Designing a minibinder for N-alpha-acetyltransferase 60

This site poses a problem of mixed chemistry: greasy methionines and aromatic rings lie among acidic and basic side chains, so a binder must cover nonpolar surface without leaving polar groups unpartnered. The target is N-alpha-acetyltransferase 60 from an Alphaproteobacteria bacterium. All structures and binding effects here are computed predictions, not experimental findings.

Target sequence: MTRTSVRVEPATIASKDLLAALHGEIFTSEEQVWNAGSFANLMAMPGMLAWLAVDIQADEDLPVGLALTRFSGDEGEIMTIGVVPTARRGGVAAGLLGEITDHADRSDAGLFLEVAAENDPAIQLYLAHDFTEVGRRKNYYKRRNGDRVDALVLKRNPSGS

Starting 90-residue binder: DREDVEDFLLNFDFAEFFFFGDGDDFPDNPQNDRIFFQQIKMLLRYFPDELSDEEREDLADILEQGGPEARRRFRNIREFADFARDLARR

Structure prediction before any mutation:
Amino acid sequence: MTRTSVRVEPATIASKDLLAALHGEIFTSEEQVWNAGSFANLMAMPGMLAWLAVDIQADEDLPVGLALTRFSGDEGEIMTIGVVPTARRGGVAAGLLGEITDHADRSDAGLFLEVAAENDPAIQLYLAHDFTEVGRRKNYYKRRNGDRVDALVLKRNPSGS
Amino acid sequence: DREDVEDFLLNFDFAEFFFFGDGDDFPDNPQNDRIFFQQIKMLLRYFPDELSDEEREDLADILEQGGPEARRRFRNIREFADFARDLARR
Repeated sequence: MTRTSVRVEPATIASKDLLAALHGEIFTSEEQVWNAGSFANLMAMPGMLAWLAVDIQADEDLPVGLALTRFSGDEGEIMTIGVVPTARRGGVAAGLLGEITDHADRSDAGLFLEVAAENDPAIQLYLAHDFTEVGRRKNYYKRRNGDRVDALVLKRNPSGS
Repeated sequence: DREDVEDFLLNFDFAEFFFFGDGDDFPDNPQNDRIFFQQIKMLLRYFPDELSDEEREDLADILEQGGPEARRRFRNIREFADFARDLARR
């Protein structure tokens, strides 16, 4: 299989089963996995957008990533973004982020996200897409094993074009 | 708009997201936390006159601090769900 490009597109409610399958593949059994009902519920929230990344160089179109964003007024938040393990580090996350930032710019909206402070690959990706650190929350998330993880708060301003 | 938010809050299946597993405590899951915080933002944005000063301050504190201590205003997600639905009906 040769992978050279990925198409990113908004998802509709018709894709809820696909989004659930991707979410389960992206996240481990140690984390709560959203099912199709979860996605139907989320996508009913005003301002919520789901995004799909599809590998178009496979023998057939193969969904490999997803993101969930909520836009309200001039503010957007990237609530989740992920890529299936076999497709990581192939530009899929950058493709998702590119389409999301393009959408935010067309809406004249800033973007926020929170990321684990130890997730250097994700942090570098966001910095490369004009996000900057605007805050840090000490011991923000409690993992199921009891450990606490700091969160960085990153913000991107709209480009205006 | 506000009416869409009211409809969403009255129909949102809180149990689907937050009662996963044995308990009805707030889940310790970053993805679910972000959904919870977006609902707090919706309440602050669309129901400013219906919230008391104390309620507004408590919700703002949850957004500013995050984590389990910030949620002390609500003992569990069922209490938050009842609060949100009552607010949407005011």

Every change is made in the binder. Each variant is built on, and compared with, the best design so far, called the template.

Is the Asp28→Glu, Lys41→Arg variant likely to gain or lose affinity? Asp28, in a loop, has no steady contact, while Lys41, in helix 3, forms salt bridges with target Glu75 and Glu77.

Prediction: Likely to gain affinity, so this becomes the template. Glu28 pairs with target Arg148, plausibly thanks to its longer reach. Arg41 trades the salt bridges for packing against target Phe112. Either change could be responsible.

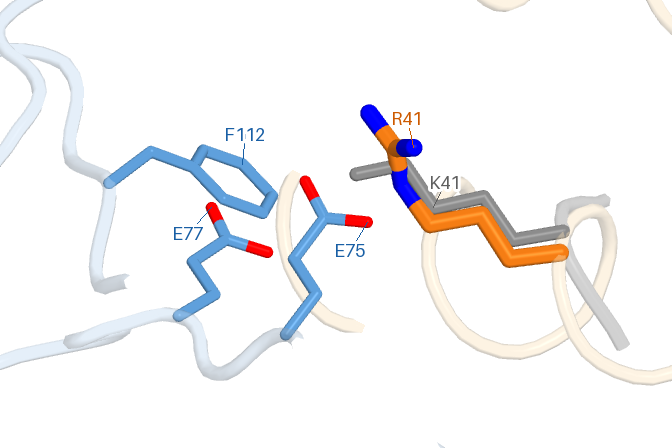
Lys41→Arg near target Glu75, Glu77 and Phe112, with the old side chain gray, the new one orange and target residues blue. Only one of the repeated predictions is pictured each time, with dashes for its possible hydrogen bonds; the text counts only contacts that most of the models share.

Is the Phe8→His, Gln38→Asn variant predicted to hold the target more tightly? Phe8, in helix 1, rests on target Ala44, Met45 and Pro46. Gln38, in helix 3, hydrogen-bonds to target Arg70 and Glu77 and lies against Met79.

Prediction: Seemingly not; its grip loosens greatly, and no reliable bound arrangement emerges. Histidine may be too polar for that patch, or asparagine too short to reach its partners.

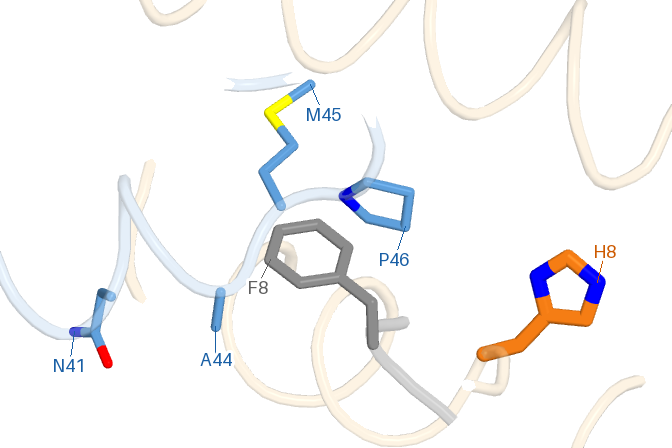
Phe8→His, overlaid on the template's pose, near target Asn41, Ala44, Met45 and Pro46.

Are Asn32→Ala and Arg41→Glu predicted to leave the target bound more firmly? In helix 3, Asn32 hydrogen-bonds to target Trp34, and Arg41 leans on target Phe112.

Prediction: No, about as firmly, and the template stays. Ala32 has no lasting contact, but Glu41 forms a salt bridge with target Arg70 and a hydrogen bond with Ser72. With both charges nearby on the target, position 41 seems able to find partners either way.

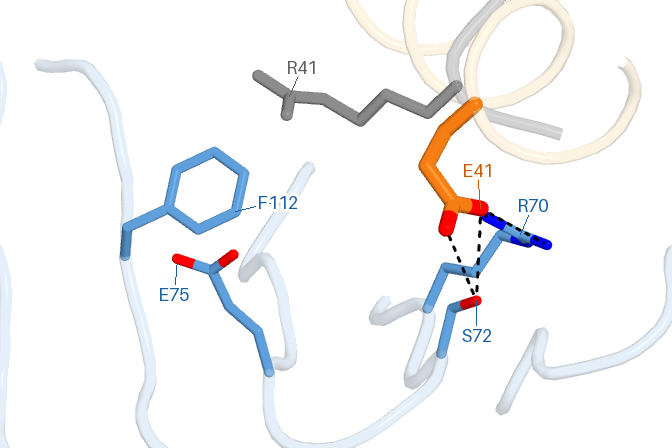
Arg41→Glu near target Arg70, Ser72, Glu75 and Phe112.

What would you expect from Asp13→Leu with Arg34→Lys? Asp13, in a loop, grazes target Asn41. Arg34, in helix 3, forms salt bridges with target Glu77 and Glu114 and lies along Met79.

Prediction: Expect far weaker binding, with no dependable docking. Lysine keeps the charge but lacks arginine's flat, multiply hydrogen-bonding tip, which may matter here, though Leu13 could also be at fault.

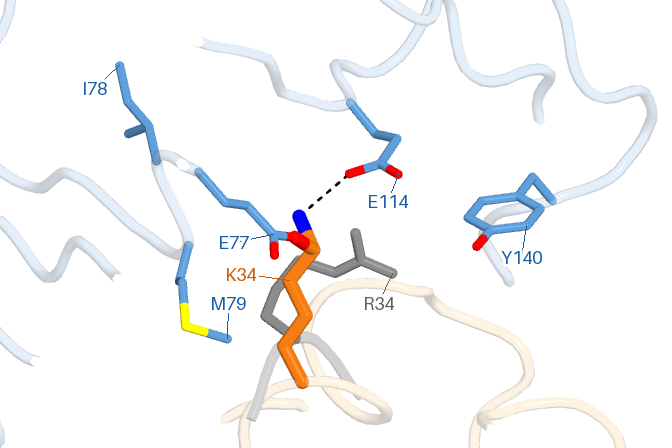
Arg34→Lys near target Glu77, Met79, Glu114 and Tyr140.

Does the Phe12→Tyr, Glu64→Gly variant gain or lose predicted affinity? Phe12, in a loop, sits against target Asn41, and the backbone of Glu64, in helix 4, hydrogen-bonds to target Arg137.

Prediction: Neither; affinity is essentially unchanged, and the template stays. Tyr12 keeps a ring on target Asn41 and also reaches Ala44. Gly64 retains the backbone bond, which needs no side chain.

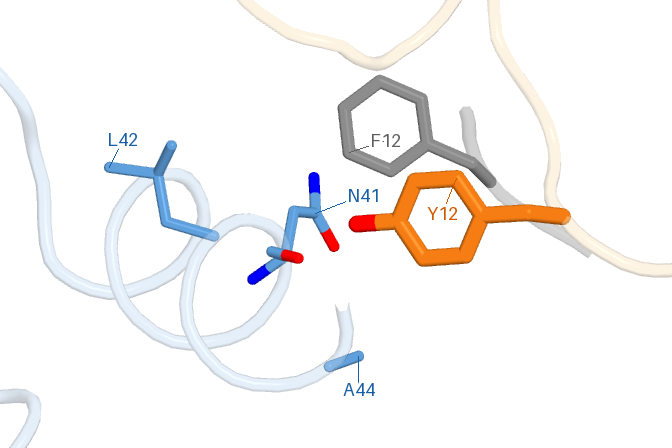
Phe12→Tyr near target Asn41, Leu42 and Ala44.

Is affinity likely to rise or fall with Phe17→Ile and Phe19→Gly? Phe17, in helix 2, covers target Ser38 and Leu42, while Phe19, in a loop, makes no regular contact.

Prediction: Likely to rise, and both changes are carried forward. Ile17 keeps the packing and adds a backbone hydrogen bond to target Gln32, while binder Glu16 gains one to the backbone of target Ser38. Gly19 stays out of contact. Smaller residues may let this stretch settle closer, though their shares cannot be separated.

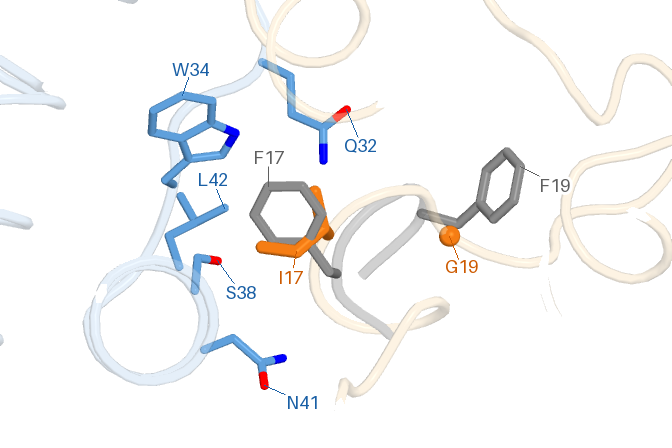
Phe17→Ile and Phe19→Gly, shown with target Gln32, Trp34, Ser38, Asn41 and Leu42.

Does Phe12→Leu, replacing the ring that rests on target Asn41, tighten the modelled hold?

Prediction: Seemingly not; the grip loosens. Leu12 only brushes target Asn41. Binder Ile17 shifts from target Ser38 to Asn41, and binder Glu16 loses its bond to the Ser38 backbone. Since tyrosine was tolerated, a flat ring probably matters more than greasiness alone.

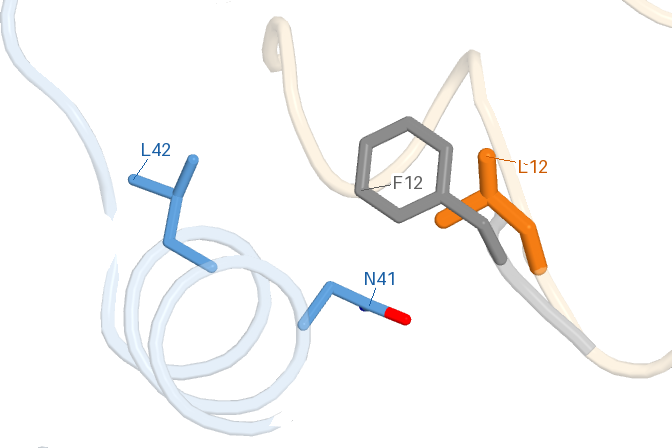
Phe12→Leu near target Asn41 and Leu42.

Is the target predicted to be bound more firmly after Phe8→Val and Gln31→Phe? Phe8 covers target Ala44, Met45 and Pro46. Gln31, in helix 3, hydrogen-bonds to target His23 and Thr80 beside Trp34.

Prediction: No, far less firmly, and no convincing complex forms. Valine may cover too little of the patch, while a bulky phenylalanine at 31 cannot supply glutamine's hydrogen bonds. Either could be decisive.

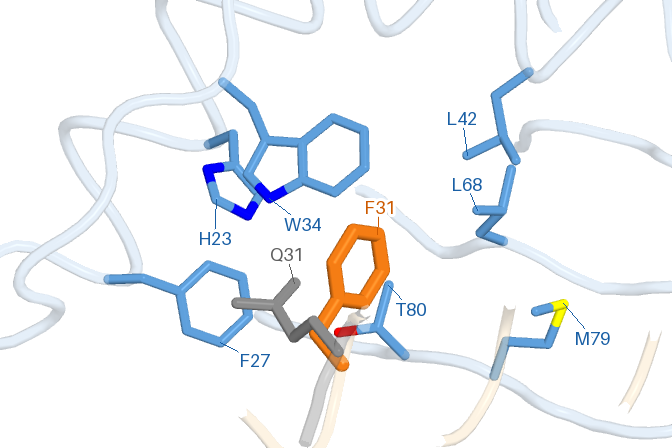
Gln31→Phe among target His23, Phe27, Trp34, Met79 and Thr80.

What should we expect from Phe12→Ile with Glu28→Asp? Phe12 lies on target Asn41, and Glu28 pairs with target Arg148.

Prediction: Expect weaker binding. Ile12 still meets target Asn41, but binder Glu16 and Ile17 lose the same contacts with target Ser38 as they did with Leu12. The shorter Asp28 gives up the salt bridge and rests against target Lys142. Losing the ring might explain the decline by itself, so the bridge's worth remains uncertain.

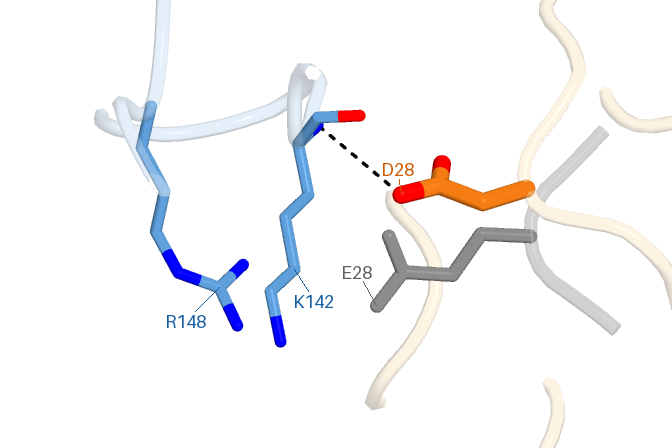
Glu28→Asp near target Lys142 and Arg148.

Does Gln39→Met gain or lose computed affinity? Gln39, in helix 3, only skims target Met45.

Prediction: It gains affinity and becomes the template. Met39 also makes scant contact, so its own packing hardly explains the result. Nearby, binder Glu16 and Ile17 add packing on target Ser38 and Asn41, and binder Arg34 bonds to the backbone of target Met79, though binder Arg41 leaves target Phe112. A nonpolar side chain may simply suit this greasy neighborhood.

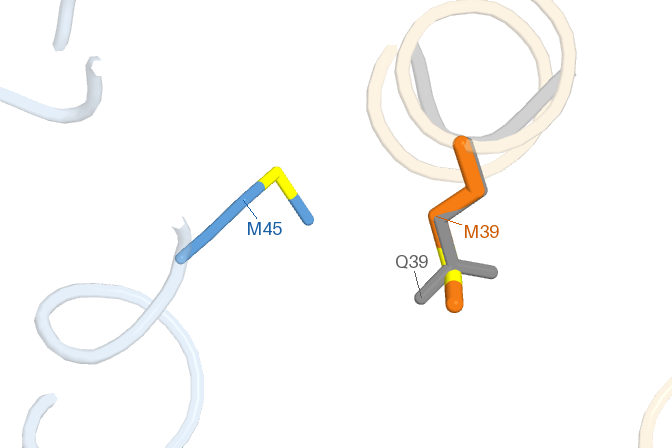
Gln39→Met near target Met45.

Is Gln65→His likely to raise or lower affinity? Gln65, in helix 4, hydrogen-bonds through its backbone to target Arg137.

Prediction: Likely neither; affinity probably holds, and the template stays. His65 makes only glancing contact with target Arg137, suggesting that the lost bond contributes little.

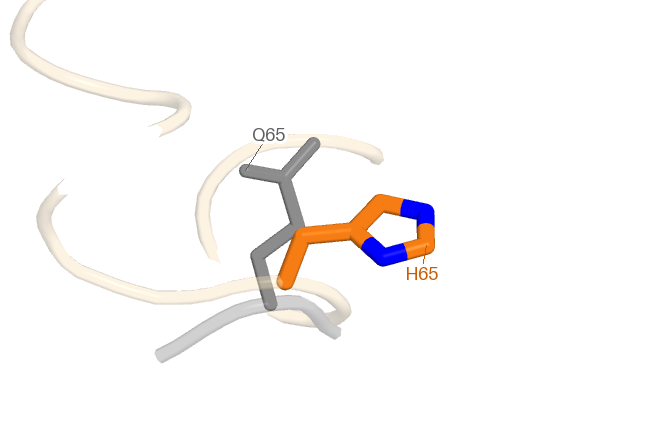
Gln65→His, with no target residue close enough to draw.

Is the Glu16→Asp, Asn29→Asp variant expected to grip more tightly? Glu16, in helix 2, hydrogen-bonds to target Asn35 and Ser38 and touches Gly37. Asn29, in a loop, lightly brushes target Glu31 and Gln32.

Prediction: Seemingly not; the grip stays similar, and neither change is kept. Asp16 holds target Ser38 but loses Asn35 and Gly37, while Asp29 settles against target Gln32. Serine may be the partner that counts at position 16.

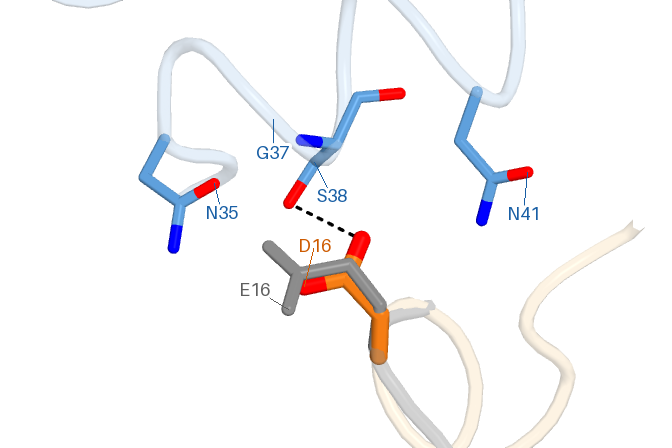
Glu16→Asp near target Asn35, Gly37, Ser38 and Asn41.

Is a variant pairing Glu16→Asp with Gln65→His predicted to bind the target more firmly? Glu16 bonds to target Asn35 and Ser38, and the Gln65 backbone to target Arg137.

Prediction: No, just as firmly, so the template stays. Asp16 again hydrogen-bonds to target Ser38, and here His65 keeps the backbone bond to target Arg137. Either acid apparently serves at position 16.

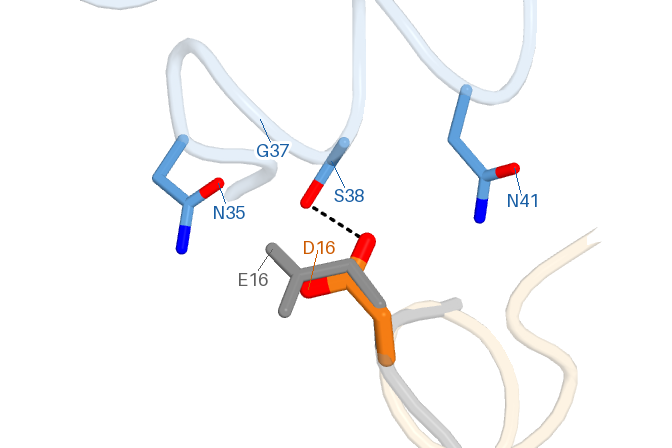
Glu16→Asp beside target Asn35, Gly37, Ser38 and Asn41.

What would you expect from Asp33→Gln, Met42→Leu and Asp61→Ala together? In helix 3, Asp33 grazes target Tyr140, and Met42 lies against target Met45 and Arg70. Asp61, in helix 4, has no steady partner.

Prediction: Expect stronger binding, probably; all three join the template. Binder Leu42 keeps only target Arg70, while Gln33 and Ala61 add no contacts. Elsewhere, binder Gln31 packs against target Thr80, and binder Arg34 hydrogen-bonds to target Tyr141. Helix 3 may sit better, or shedding negative charge may help, but no single cause stands out.

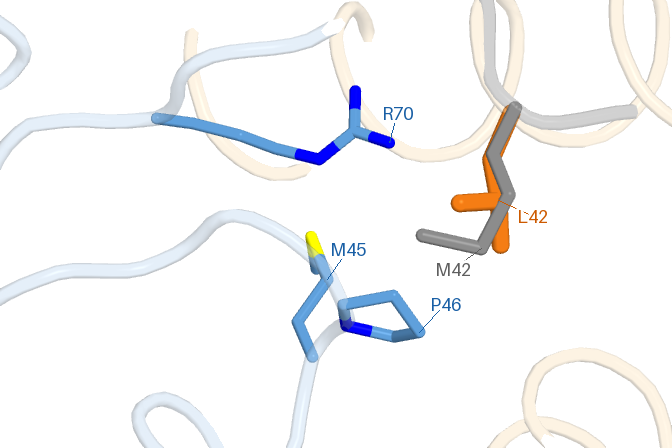
Met42→Leu near target Met45, Pro46 and Arg70.

Does the Phe8→Tyr, Asn29→Tyr variant gain or lose predicted affinity? Phe8 covers target Ala44, Met45 and Pro46. Asn29 now lies against target Glu31 and Gln32, hydrogen-bonding to the former's backbone.

Prediction: It loses affinity. Tyr8 keeps the packing and bonds to the backbone of target Asn41, while Tyr29 spreads over target Glu30, Glu31 and Gln32 without asparagine's bond. Binder Asp13, Glu16 and Met39 lose contacts with target Asn41, Ser38 and Met45, respectively. The added bulk at either position may displace its neighbors.

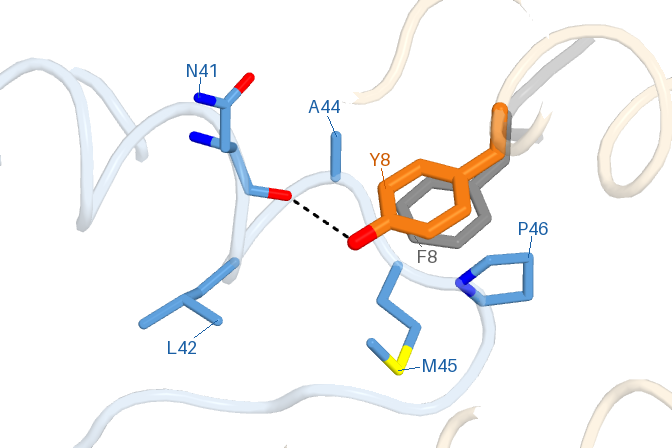
Phe8→Tyr near target Asn41, Ala44, Met45 and Pro46.

Are Leu9→Phe, Phe37→Glu and Gln65→His likely to add or cost affinity? Leu9, in helix 1, has no steady contact. Phe37, in helix 3, rests on target Tyr140, and Gln65 now only skims target Arg137.

Prediction: Likely neither, and the template stays. Phe9 and His65 contribute little contact. Glu37 forms a salt bridge with target Arg137 but sits near the like-charged Glu114. Binder Arg34 swaps its hydrogen bonds to target Met79 and Tyr141 for salt bridges with Glu77 and Glu114. Gains and losses plausibly cancel.

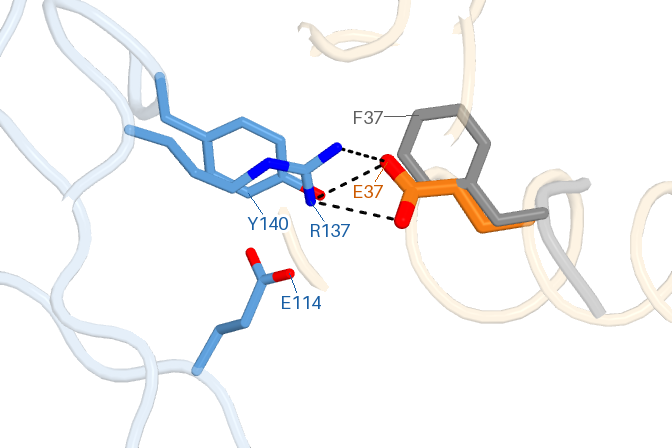
Phe37→Glu near target Glu114, Arg137 and Tyr140.

The best design carries Phe17→Ile, Phe19→Gly, Asp28→Glu, Asp33→Gln, Gln39→Met, Lys41→Arg, Met42→Leu and Asp61→Ala. It is predicted to bind far better than the start, with a confidently modelled interface.

Final sequence: DREDVEDFLLNFDFAEIFGFGDGDDFPENPQNQRIFFQMIRLLLRYFPDELSDEEREDLAAILEQGGPEARRRFRNIREFADFARDLARR

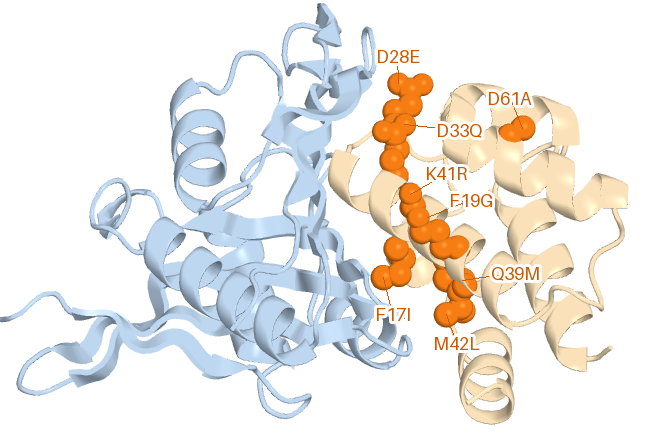
The whole final complex, with the target pale blue, the binder pale orange and side chains that differ from the start as orange spheres.

The predictions favor a binder whose helix 3 supplies well-matched polar groups: Gln31 for target His23 and Thr80, Arg34 for the target's Met79 backbone and Tyr141, and Gln38 for target Arg70 and Glu77. Variants altering these fare very badly, though each also carries a second change.

They also favor nonpolar cover for the target's stretch from Ser38 to Pro46, through binder Phe8, an aromatic ring at 12, Ile17, Ile35 and Met39. Toward the edges, an acid at 16 suits target Ser38, and glutamate at 28 reaches target Arg148. Binder positions 37, 41, 64 and 65 appear more forgiving.

The predictions argue against aliphatic residues at 12 and, less conclusively, against replacing Phe8, shortening Gln38, putting lysine at 34 or placing a bulky ring at 31.